The target is an AraC-like DNA-binding protein from Advenella incenata.

Target sequence: MFRSGSEADADSTGFTNGVNPSDHCLAGRVPNKQRQARHKLYTDITLWLYLNFGEASLTGTKVAQQFHISVRTLHKLFHEFNDSATFASFLNDIRMRNARNMLRDSLLGHLSVGDIGWLCGFSDSAHFGKVFKKYHSITPGQMRNRAHGDDEPEASC

Starting nanobody, numbered sequentially along the chain: QVQLQESGGGLVQAGGSLRLSCAASGIIYGVNQMAWYRQTPGKQRERIAIIYVNGLAYYVDSVKGRFTISRDDAKNTMYLQMNSLIPEDTAVYYCNLLTLSPAEDEEFWGRGTQVTVSS

All structures and effects on binding described here come from computation, and none has been measured.

## Candidate 1: N32L, L100D, D105W

Together, N32L in CDR1 and L100D and D105W in CDR3 are predicted to be very harmful. In the starting nanobody, N32 rests against target N98, and L100 against target Y50, I94 and R97. Binder D105 forms salt bridges with target R97 and R100 and a hydrogen bond to target N101.

The candidate has no reliable docked structure. Putting a charge on a largely hydrophobic patch and removing an acid from beside the arginines are both plausible causes, but they cannot be separated here. The starting nanobody remains the working design.

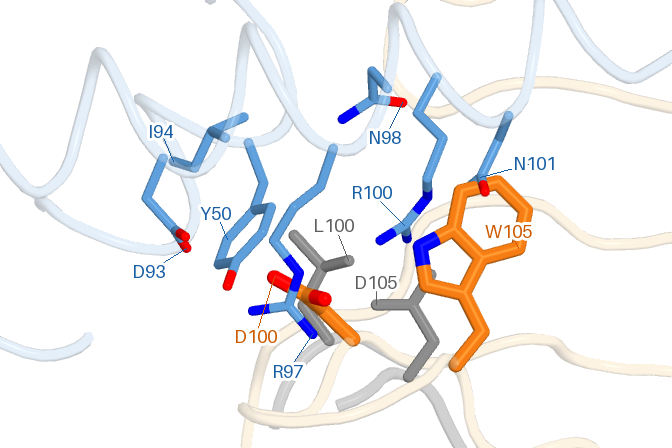
L100D and D105W, overlaid on the earlier pose near target Y50, I94, R97 and R100, with old side chains in gray, new ones in orange and target residues in blue. Throughout, dashed lines are the polar contacts of just the one model drawn; the text follows the consensus of the predictions, so the two can differ.

## Candidate 2: N32G

On its own, N32G is predicted to be harmful. With no side chain, this CDR1 position only grazes target N98, and a new backbone hydrogen bond from binder L100 to target Y50 does not compensate. Position 32 seems to need enough length to reach the target helix, so N32 stays.

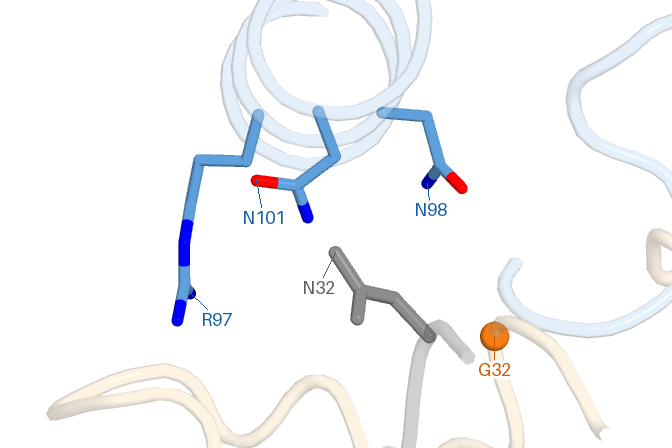
N32G beside target R97, N98 and N101.

## Candidate 3: D105H

The prediction for D105H in CDR3 is very harmful. The candidate cannot be placed on the target with confidence and is dropped. Histidine is mostly neutral and cannot reproduce the aspartate's salt bridges to target R97 and R100. As the only substitution, it suggests that negative charge matters here.

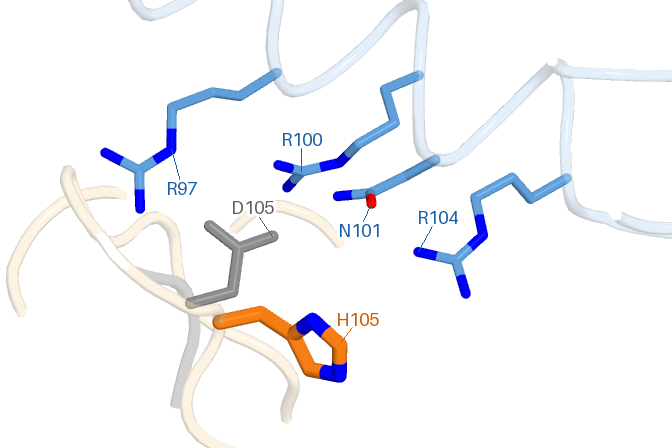
D105H, overlaid on the earlier pose near target R97, R100 and N101.

## Candidate 4: Y52H, Y58R, D105P

Combining Y52H and Y58R in CDR2 with D105P in CDR3 is predicted to be harmful. In the working design, Y52 lies against target M102 and L108 and hydrogen-bonds to the target's own D105, while Y58 contacts target L108 and H110.

No dependable pose emerges. More polar side chains may suit this greasy surface poorly, and proline removes the CDR3 acid, so the cause is uncertain. None of the substitutions is kept.

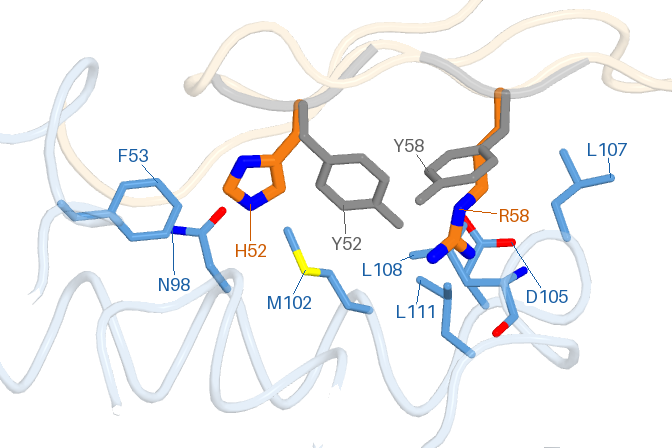
Y52H and Y58R, overlaid on the earlier pose near target M102, D105, L107 and L108.

## Candidate 5: D105E

Lengthening the CDR3 acid with D105E is predicted to be harmful. Glutamate keeps the salt bridge to target R100 and the hydrogen bond to target N101, but loses the bridge to target R97. Binder Y29 gains contact with target Y50. Charge alone appears insufficient if the carboxylate misses R97, and the working design is unchanged.

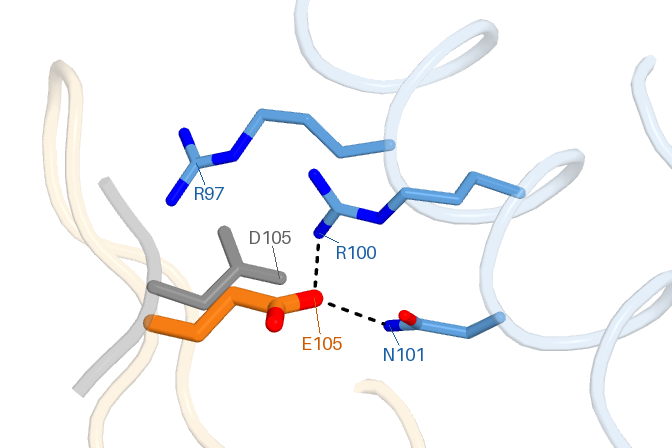
D105E beside target R97, R100 and N101.

## Candidate 6: V31I, N32M, L100M

V31I and N32M in CDR1, with L100M in CDR3, are predicted to be helpful. M32 extends the asparagine's contact with target N98 to include R97 and N101. M100 retains target Y50, I94 and R97 and adds D93. Position 31 has no lasting target contact before or after. Elsewhere, binder Y29 meets target Y50 and binder Q33 hydrogen-bonds to target N101.

Long, flexible methionines plausibly fit well along this helical surface, although no single substitution can take the credit. This becomes the working design.

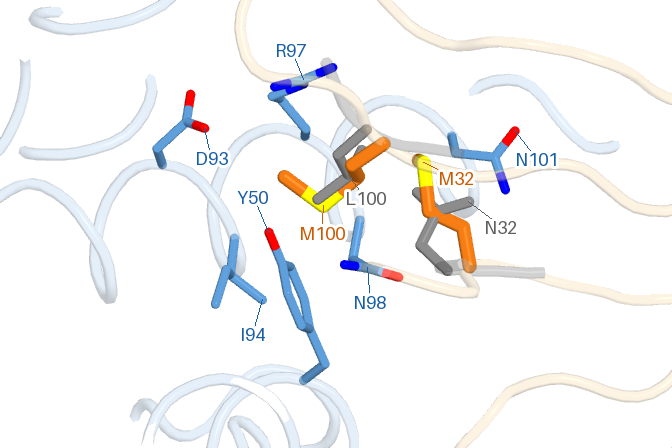
L100M and N32M among target Y50, D93, I94, R97, N98 and N101.

## Candidate 7: Y52F

Y52F in CDR2 is predicted to be harmless, with no clear gain either. Phenylalanine still sits against target M102 and L108 but cannot hydrogen-bond to target D105. The ring therefore seems to matter more than the hydroxyl. The working design keeps Y52.

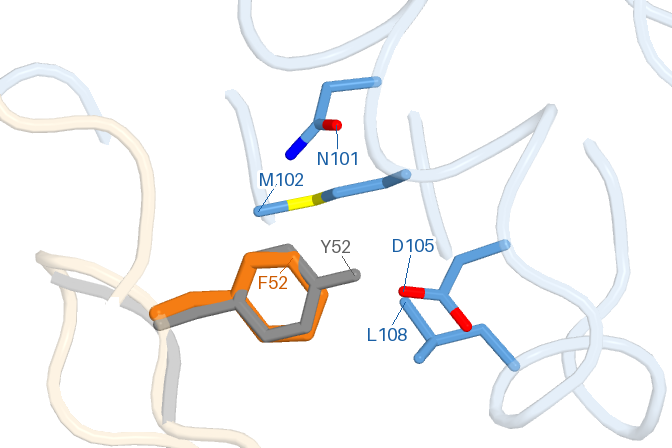
Y52F beside target M102, D105 and L108.

## Candidate 8: L56W

Enlarging this CDR2 position with L56W is predicted to be harmful. Tryptophan keeps the leucine's contact with target L119 and adds target W118, while binder Y58 picks up target L111. These gains do not explain the result, though the bulky ring may be awkward to accommodate. L56 stays.

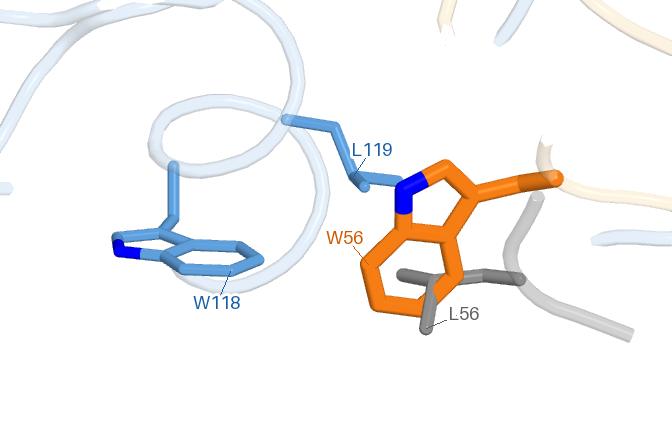
L56W beside target W118 and L119.

## Candidate 9: D105E

Made on the working design with its new methionines, D105E is predicted to be helpful. In this background the CDR3 aspartate bridges only to target R97. Glutamate lies along R97 and forms salt bridges with both it and target R100, and the backbone of binder E104 gains a hydrogen bond to R97.

The same substitution lost R97 in candidate 5, so the preferred length of the acid apparently depends on how its neighbors seat the loop. E105 joins the working design.

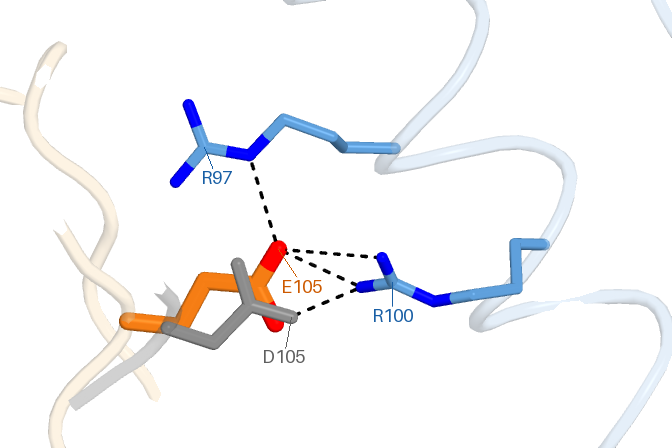
D105E beside target R97 and R100.

## Candidate 10: G30D, L56N, E105Q

G30D in CDR1, L56N in CDR2 and E105Q in CDR3 are jointly predicted to be very harmful. Beforehand, G30 brushes target Y50, L56 contacts target L119, and E105 pairs with target R97 and R100. Afterwards, the binding pose is uncertain. Glutamine has the shape of glutamate without its charge, which fits the earlier losses at 105, but the other polar replacements may contribute. All are discarded.

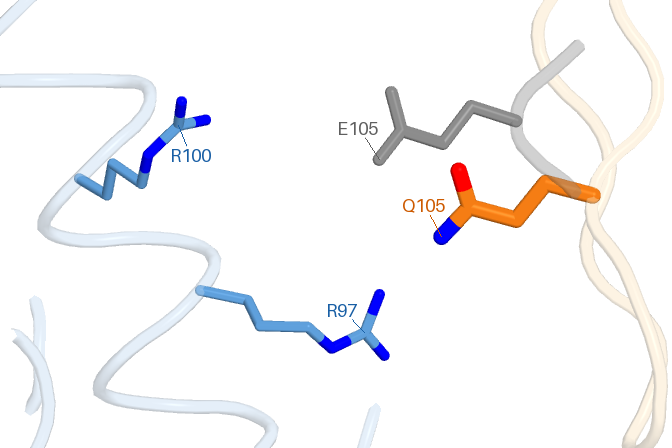
E105Q beside target R97 and R100.

## Candidate 11: L98V

Shortening a CDR3 side chain with L98V is predicted to be harmful. The leucine's light touch on target N101 disappears, and binder E105 no longer lies along target R97. L98 may support the loop's shape more than it grips the target, and it is retained.

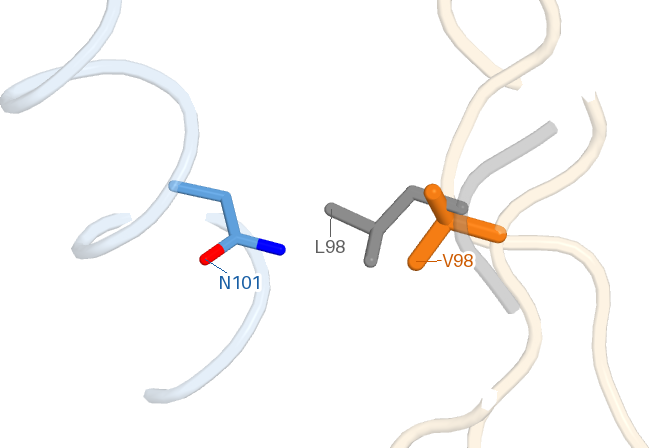
L98V near target N101.

## Candidate 12: Y29L, L56T, Y58H

The set of Y29L in CDR1 with L56T and Y58H in CDR2 is predicted to be very harmful. In the working design, Y29 skims target F2, R3, L47 and Y50, L56 meets target L119, and Y58 covers target L107, L108 and H110. The candidate yields no trustworthy complex and is set aside. Added polarity beside the target's leucines could be responsible, though no substitution is isolated.

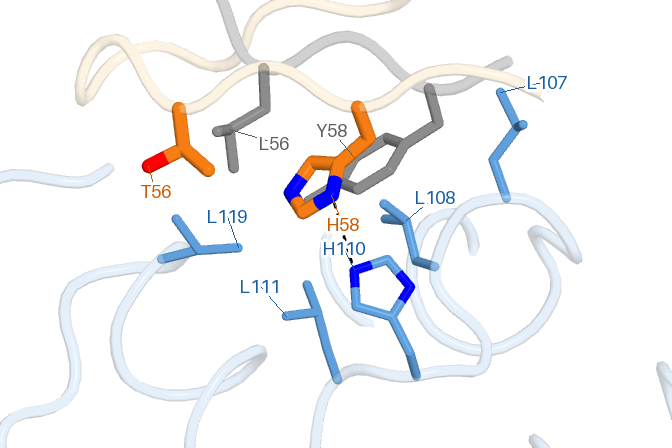
Y58H and L56T near target L107, L108, H110 and L119.

## Candidate 13: Y52F, L98R, E105K

Y52F in CDR2, with L98R and E105K in CDR3, is predicted to be very harmful. The contacts at stake are those of Y52 with target M102, D105 and L108, L98 with target N101, and E105 with the arginines. No reliable pose remains. Since Y52F was tolerated alone, suspicion falls on the new positive charges, which target R97 and R100 would be expected to repel. The working design stands.

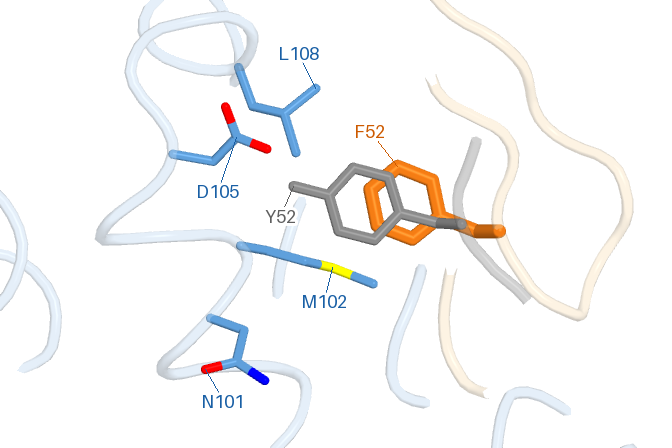
Y52F beside target N101, M102, D105 and L108.

## Candidate 14: Y29E, L56V, Y59P

Y29E in CDR1, with L56V and Y59P in CDR2, is predicted to be harmless, leaving the result about level. E29 settles against target Y50 in place of the tyrosine's scattered light contacts. V56 preserves contact with target L119, and P59 gives up a marginal touch on target L107. These positions seem to allow some variation, but the substitutions are not carried forward.

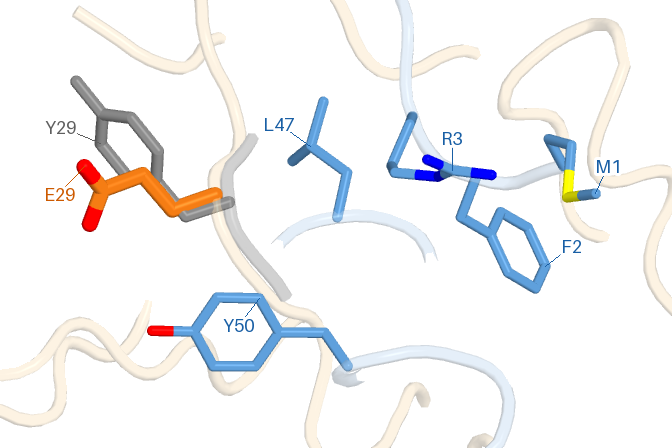
Y29E near target F2, R3, L47 and Y50.

## Candidate 15: P102G

A single CDR3 substitution, P102G, is predicted to be very harmful. The proline only brushes target Y50, F90 and R97. Glycine makes its own backbone hydrogen bond to R97, and binder Y29 gains target L47. However, binder S101 loses its backbone hydrogen bond to R97, and E105 loses both its packing and its salt bridge with that arginine. Proline's rigidity probably holds the loop in position, and P102 stays.

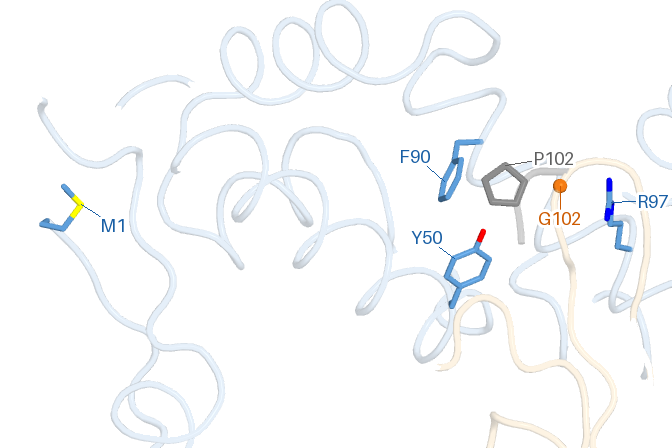
P102G near target Y50, F90 and R97.

## Candidate 16: Y58A

Trimming CDR2 with Y58A is predicted to be helpful. Alanine keeps contact with target L107, gives up L108 and H110, and the nanobody shifts on the target. Binder L56 moves from target L119 to L108, while binder M32 and Q33 lose their contacts with target N101.

The contacts alone do not account for the gain, but removing the ring may let the nanobody settle more favorably. A58 enters the working design.

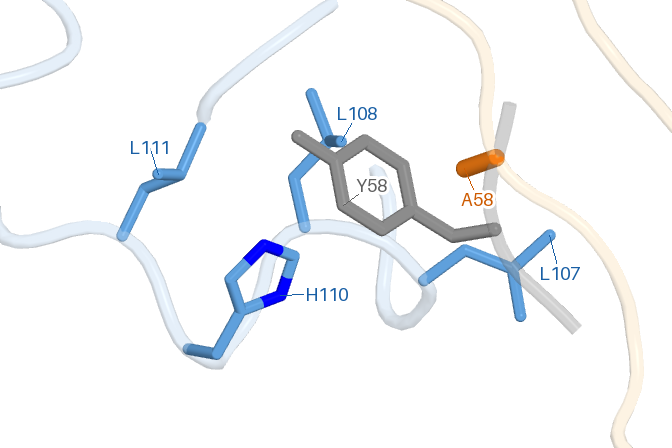
Y58A beside target L107, L108 and H110.

## The resulting design

Candidate 16 is the best overall, carrying V31I, N32M, Y58A, L100M and D105E. It is predicted to be far better than the starting nanobody, and its interface is modelled with confidence.

Final sequence: QVQLQESGGGLVQAGGSLRLSCAASGIIYGIMQMAWYRQTPGKQRERIAIIYVNGLAAYVDSVKGRFTISRDDAKNTMYLQMNSLIPEDTAVYYCNLLTMSPAEEEEFWGRGTQVTVSS

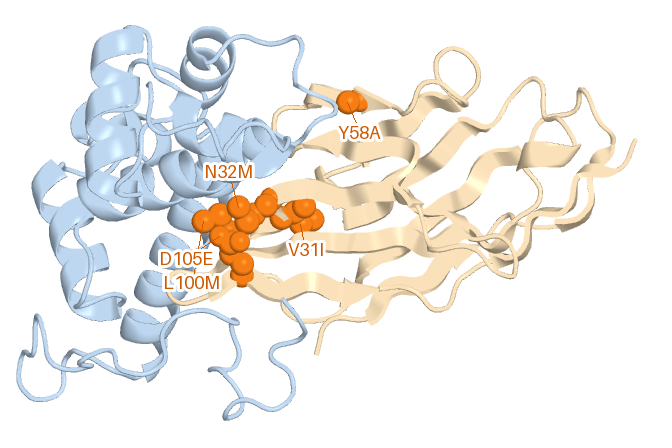
The final complex, with the target in pale blue, the binder in pale orange and side chains that differ from the start as orange spheres.

## What the target wants

The predictions favor a binder organized around the target helix bearing R97 and R100. Binder position 105 needs an acid that reaches these arginines, which means glutamate in the final background. The backbones of binder S101 and E104 also hydrogen-bond to R97, and binder L98 and P102 appear to support that arrangement. Methionines suit binder position 100, against target Y50, I94 and R97, and position 32, against target R97 and N98, though they were only tested together.

On the CDR2 side, the predictions favor an aromatic ring at 52 against target M102 and L108, a modest aliphatic side chain at 56, and alanine at 58 beside target L107. Binder V53 contacts target L51 and F53, and framework R47 forms a salt bridge with target D105; neither was varied.

The predictions argue against neutral or positive residues at binder position 105, glycine at 32 or 102, valine at 98 and tryptophan at 56. Polar replacements in CDR2 are also suspect, though they appeared only in combinations. Added contacts do not guarantee a predicted gain, and those that hold target R97 most deserve protecting.